User: An arginine juts from a strand of the bacterial co-chaperonin GroES, beside a patch of hydrophobic side chains. How does this 88-residue minibinder meet that site?

Target: MANKVNVTPLHDRVIVKPAAAEEKTAGGIIIPDTAKEKPQRGVVVAAGPGKKDEPVTVKEGDTVLYGKYAGTEISIEGNDYLIMRESDILAIV

Starting binder: MTAEELFRATKAALRARKVDELRDGIRRLEALAEKVDDKDSAEEMRDGIDVLRKIADTQDFSKESVNQGLIALVILQEVYEEAERRAQ

Folding the sequences together gives this model.
């Protein structure tokens, strides 16, 4: 399980701990794939409150799929996460 | 000072727990938000600025508060940059 973070992102933002599928395969070939949009998997570690009348529906602990280039990389206490809009999330799995 | 330099300087002030530099960054970010024509974007920027202002006002630089402020700055910068692209 990804580390719990003690932050609440603003608005419709969600913080995701990426599953290390390709990065767990140390020494694997990184092939740029500008023609493909492969979904990525991760666990929601924090979710914002949403906007008025538009609450965020994903919740802390959900496993989600998101677009490969979704979000911005952030580091919190030495751990790497992504922050993204909820609309970047493709599915809860 | 460019917007990129402003965001960088404000993040540095927050990490270094330098209240006066953080307040200067907040003041400049408020001025930046006033120049954003898109009302929703400007409001989102001001909400991020409010997080930073709370840190400066309470002088709470706990690890949790600093992390909260850094996240707010990332979001604020993304909102600003998106608004600038839409204005072109």
């Amino acid at each position: 399980m990804a580390n719990k973070v003690n932050v609440t992102p603003l608005h419709d933002r969600v913080i995701v701990k990426p599953a290390a599928a390709e990065e767990k395969t140390a020494g694997g070939i990184i092939i740029p794939d500008t023609a493909k949009e492969k979904p990525q998997r991760g666990v929601v570690v924090a979710a914002g409150p949403g906007k008025k009348d538009e609450p965020v529906t994903v919740k802390e602990g959900d496993t989600v799929l998101y677009g490969k280039y979704a979000g911005t990389e952030i580091s919190i206490e030495g751990n790497d996460y992504l922050i993204m809009r909820e609309s970047d999330i493709l599915a809860i799995v | 000072m460019t917007a990129e330099e402003l965001f960088r300087a404000t993040k540095a002030a927050l990490r270094a727990r330098k209240v006066d530099e953080l307040r200067d960054g907040i003041r400049r970010l408020e001025a930046l938000a006033e120049k954003v024509d898109d009302k929703d974007s400007a409001e989102e920027m001001r909400d991020g600025i409010d997080v930073l202002r709370k840190i400066a006002d309470t002088q709470d630089f706990s690890k949790e508060s600093v992390n909260q402020g850094l996240i707010a700055l990332v979001i604020l910068q993304e909102v600003y940059e998106e608004a600038e692209r839409r204005a072109q």

Reply: That arginine, target R13, pairs with E78 on the binder's helix 4. The same helix lays I71, V74 and I75 on the patch, while E44 and D47 of helix 3 meet target H11. All structures and mutation effects here are computed predictions, not measurements. Residues are the binder's unless marked as the target's, and each variant builds on the best design so far, the template.

User: Does R15K with Q59G hurt binding?

Reply: No, predicted binding is essentially unchanged, and the template stays. Position 15 in helix 1 and position 59 in a loop make no lasting contact with the target, before or after.

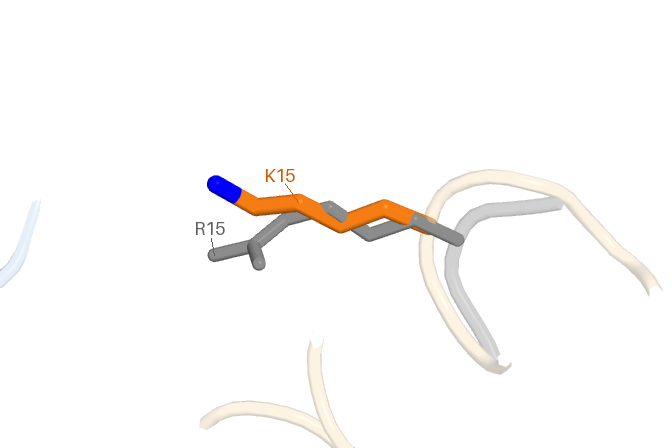
R15K, with no target residue near enough to draw; close-ups show old side chains gray, new ones orange and target residues blue. In every panel, a dashed line is a polar contact in that particular model; the text follows the consensus of the predictions, so the two can differ.

User: True or false: K63Q would cost some binding.

Reply: False; binding is predicted to hold. Either side chain rests against target E77 from helix 4, so the charge seems dispensable. The template keeps K63.

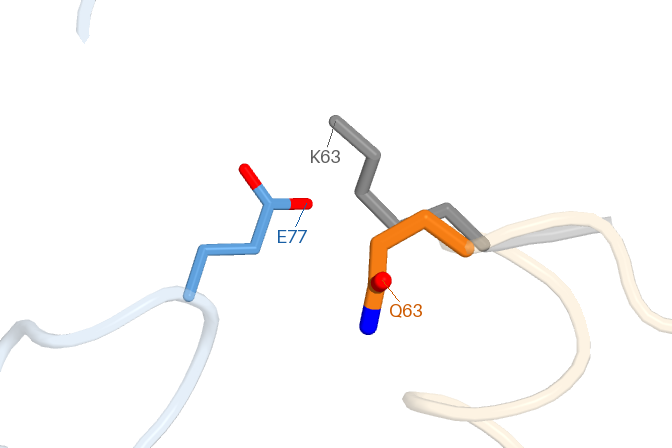
K63Q beside target E77.

User: Is E44Q with E78Y harmful or helpful?

Reply: Very harmful, the prediction suggests. The template's E44 and E78 form salt bridges with target K51 and R13, respectively. Losing both charges or adding a bulky ring may be responsible, but the variant cannot be placed reliably, so its contacts are unknown.

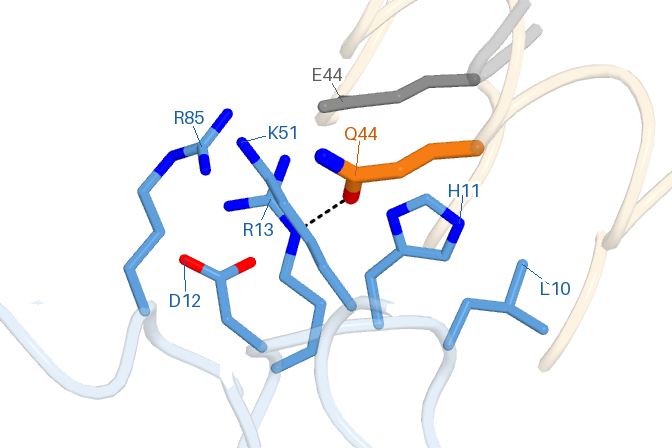
E44Q with target H11, R13, K51 and R85.

User: After I71V and E78N, how well does it bind?

Reply: Better, as modelled, and this becomes the template. I71 touched target P9 and I74; the smaller V71 nestles among target V7, I15, I74 and I83. N78 swaps the salt bridge to target R13 for a hydrogen bond and keeps another to target T72. V74 also reaches target I83. Shorter side chains may let helix 4 settle closer, though neither mutation can be credited alone.

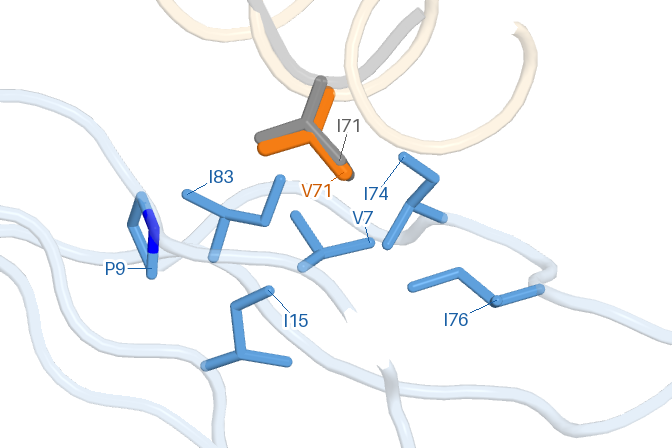
I71V among target V7, P9, I15, I74 and I83.

User: What happens to binding in the V51L variant?

Reply: It is expected to stay put. V51 on helix 3 only grazes target L10, and leucine finds no stable contact, so valine remains.

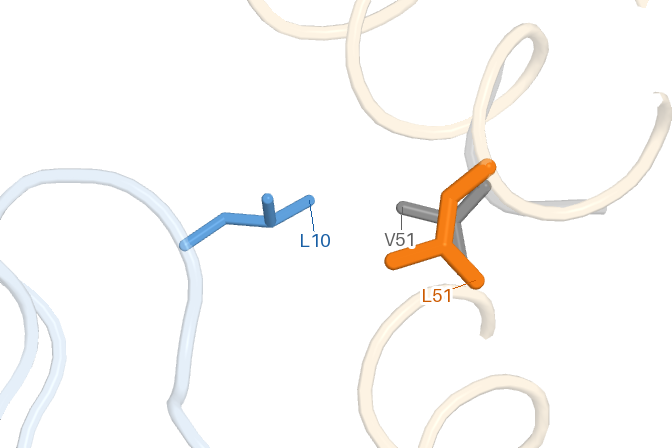
V51L near target L10.

User: Do Q68N, A72L and I75M hurt binding?

Reply: Yes, predicted binding falls sharply. On helix 4, N68 keeps a hydrogen bond to the backbone of target T8 but loses target V7, while L72 and M75 press against target L10. E44 loses its salt bridge to target K51, and like charges approach: E44 and target D12, R86 and target R85. Extra bulk may shift the binder, but no single culprit emerges.

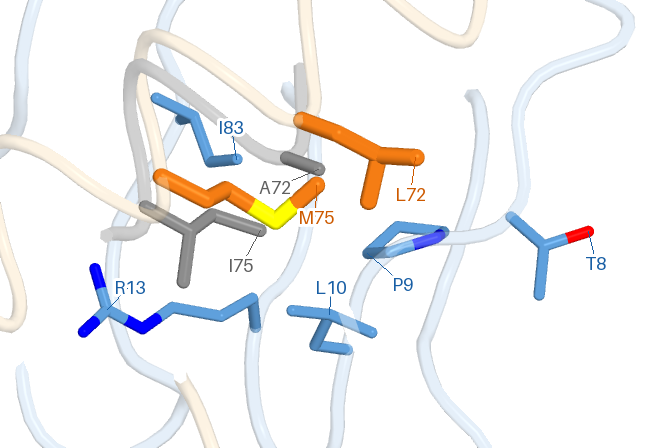
I75M and A72L with target P9, L10, R13 and I83.

User: True or false: E44K, K63R and V79A together would cost binding.

Reply: True, the predicted loss is large. E44 paired with target K51 and R85, whereas K44 puts a positive charge near target R13, which loses its hydrogen bond from N78. R63 gains a salt bridge to target E77, and A79 sits out of contact. Repulsion at 44 is a plausible cause.

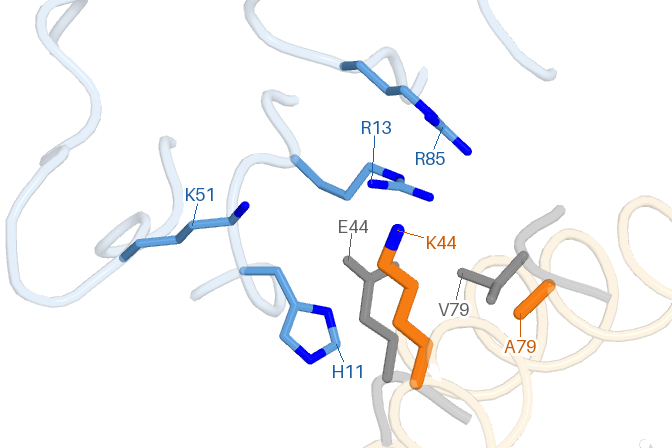
E44K and V79A with target H11, R13, K51 and R85.

User: Is V79D harmful or helpful?

Reply: Helpful, by the prediction, and it joins the template. Valine on helix 4 merely brushed target R13 and R85; aspartate forms salt bridges with both. That pairing apparently outweighs losses elsewhere, including the links from E44 to target K51 and from N78 to target R13.

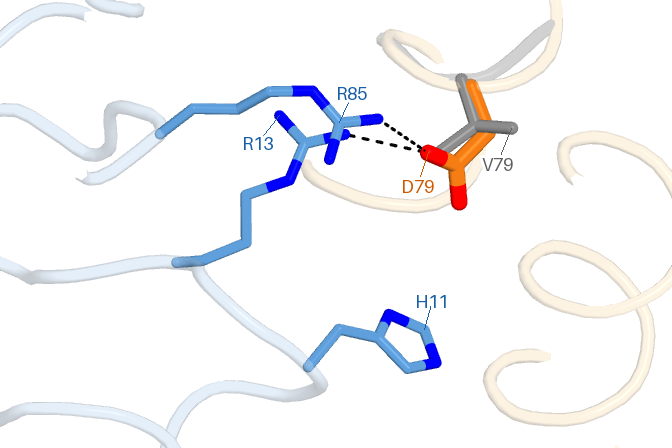
V79D with target H11, R13 and R85.

User: After K63R and D79R, how well does it bind?

Reply: Far less well, as computed. R63 again pairs with target E77, but R79 gives up both salt bridges and faces the like charge of target R85, which also loses E44 as a partner. These arginines seem to favor an acid opposite them.

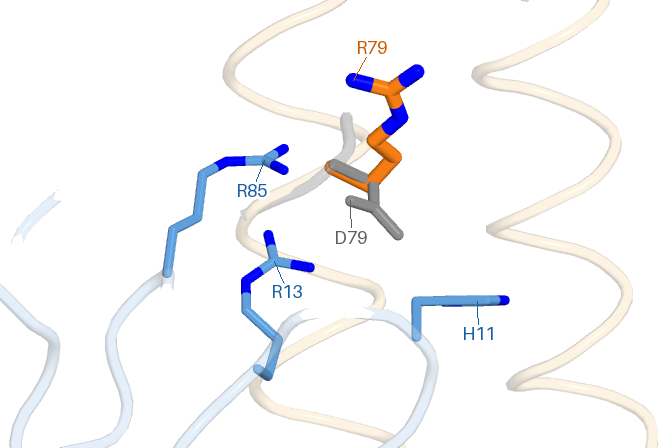
D79R with target H11, R13 and R85.

User: What happens with K63Q on this template?

Reply: Predicted binding holds steady. Glutamine leans on target E77, which lysine hardly reaches here, but brings no evident gain, so K63 stays.

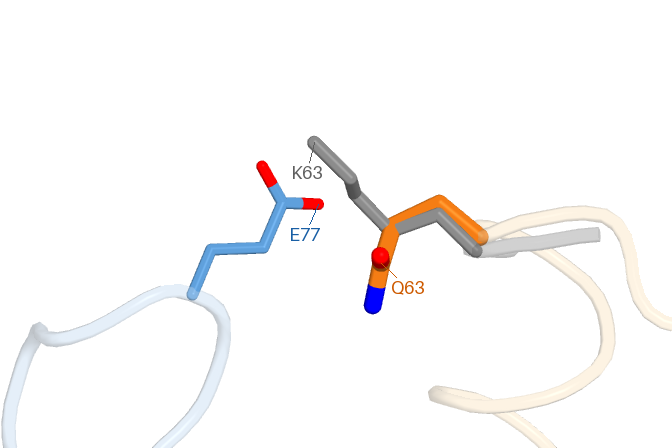
K63Q next to target E77.

User: Do E64Q, L70M and N78Q hurt binding?

Reply: No, they are predicted to help, and all three helix 4 mutations enter the template. Q78 keeps the hydrogen bond to target T72 and adds others to target R13 and the backbone of target I83, plausibly through its longer reach. Q64 turns a glancing contact with target N6 into a backbone hydrogen bond, while M70, like leucine, only skims target I74. E44 replaces E82 in pairing with target R13. The individual contributions cannot be separated.

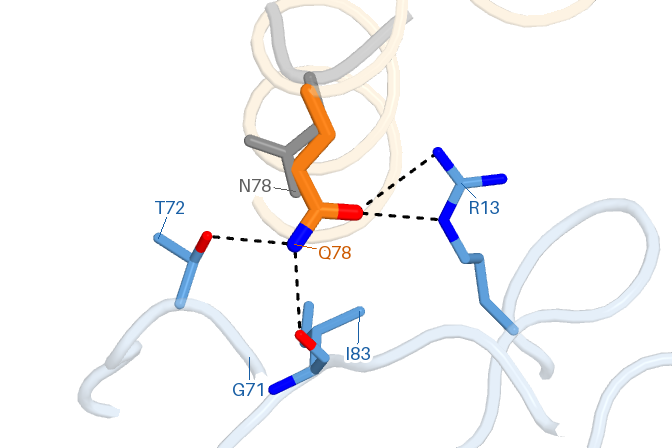
N78Q with target R13, G71, T72 and I83.

User: True or false: V71A would cost some binding.

Reply: False; modelled binding is retained, though the template keeps valine. V71 fits against target P9, I15, I74 and I83, while alanine scarcely reaches the patch. The contacts do not explain this tolerance.

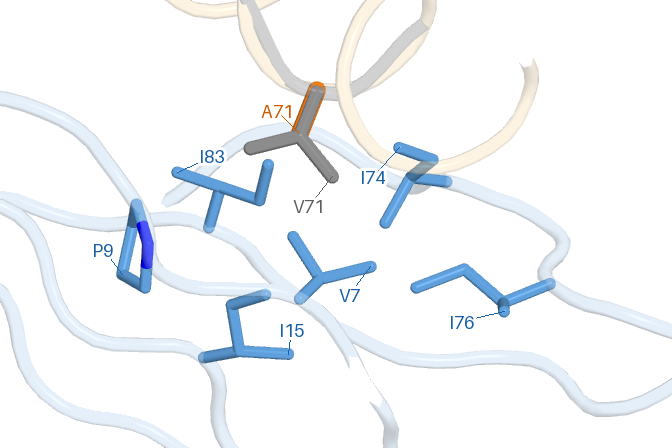
V71A among target V7, P9, I15, I74 and I83.

User: Is K63A with V71Q harmful or helpful?

Reply: Harmful, according to the prediction. A63 nearly lets go of target E77. Q71 touches target V7 and hydrogen-bonds to the backbone of target L10, but abandons valine's contacts, and I75 loses target P9. A polar amide may suit this hydrophobic spot poorly, although K63A could contribute.

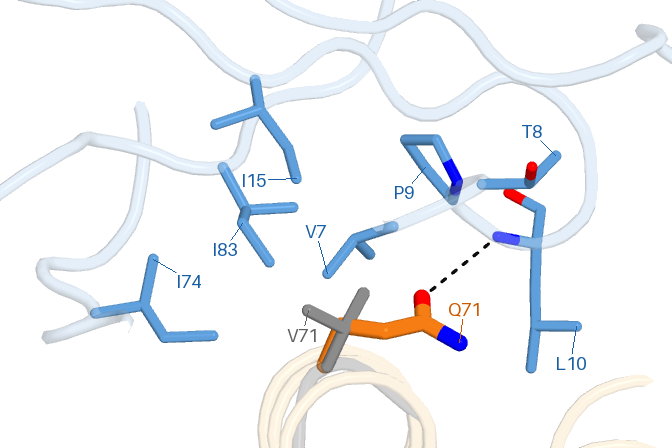
V71Q with target V7, P9, L10, I15 and I83.

User: After N67R, I75M and E82I, how well does it bind?

Reply: Much less well, as modelled. On helix 4, R67 turns a hydrogen bond with target E77 into a salt bridge, but I82 trades its salt bridge with target R85 for simple packing. M75 gains a backbone hydrogen bond with target R13 yet loses target I83, and V71 slips off target P9 and I15. Disturbed packing and the lost charge may both matter.

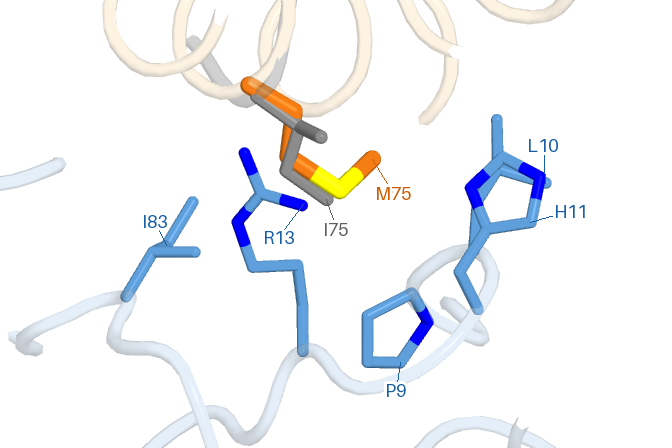
I75M with target P9, L10, R13 and I83.

User: What happens to binding in the A72S variant?

Reply: It is predicted to stay level, so alanine remains. Both small side chains lie at the fringe of target L10, where a hydroxyl seems to add little.

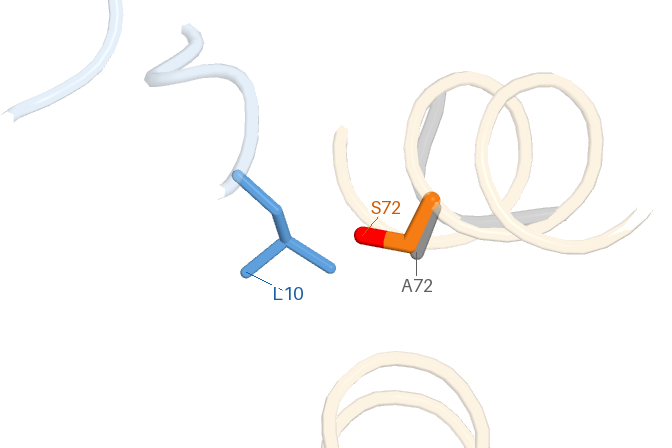
A72S near target L10.

User: Do Q68T, V74F and I75W hurt binding?

Reply: Yes, severely, in the prediction. The template's Q68 holds target V7 and T8, while V74 and I75 lie against target I83 and its neighbors. Two large rings may not fit there, but with no dependable placement for this variant, that is conjecture.

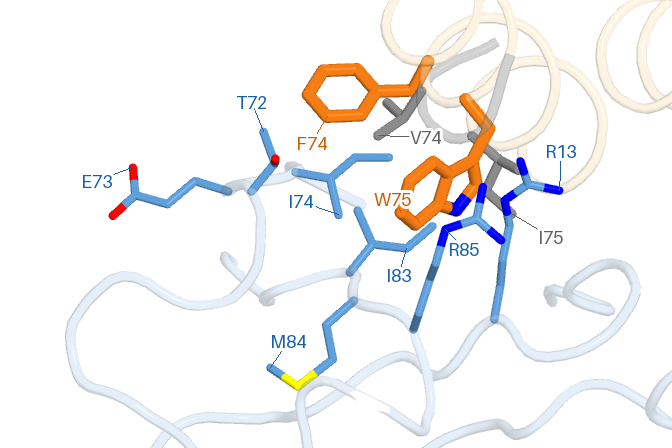
I75W and V74F with target R13, T72, I74 and I83.

User: Which design comes out best overall?

Reply: The template carrying E64Q, L70M, I71V, E78Q and V79D, which is predicted to bind far better than the start.

Its sequence: MTAEELFRATKAALRARKVDELRDGIRRLEALAEKVDDKDSAEEMRDGIDVLRKIADTQDFSKQSVNQGMVALVILQQDYEEAERRAQ

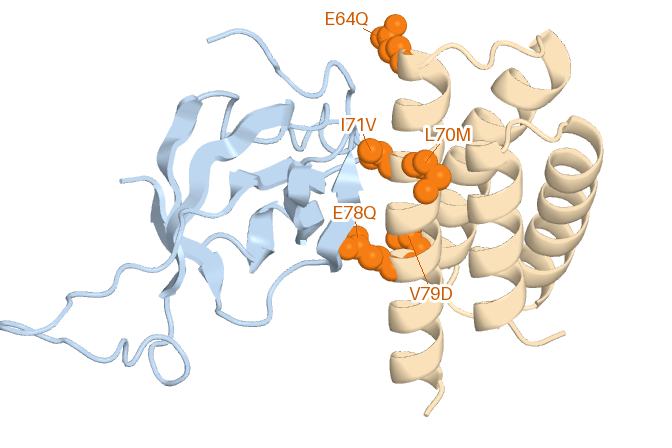
The final complex, target pale blue and binder pale orange, with side chains that differ from the start as orange spheres.

User: What does this target want from a binder?

Reply: The predictions favor acids facing target R13 and R85. D79 is the clearest case, supported by E44 and E82. They also favor hydrogen-bonding amides: Q78 toward target R13, T72 and I83, and Q64 and Q68 along the backbone of target N6 and T8, although that evidence comes from combined mutations.

On the hydrophobic patch, they favor modest aliphatic side chains: V74, I75, and valine or alanine at 71. Positions 51, 63 and 72 tolerate mild changes. Judging from variants with several mutations, the predictions disfavor positive charge at 44 or 79, glutamine at 71, methionine at 75, and aromatic rings at 74, 75 or 78.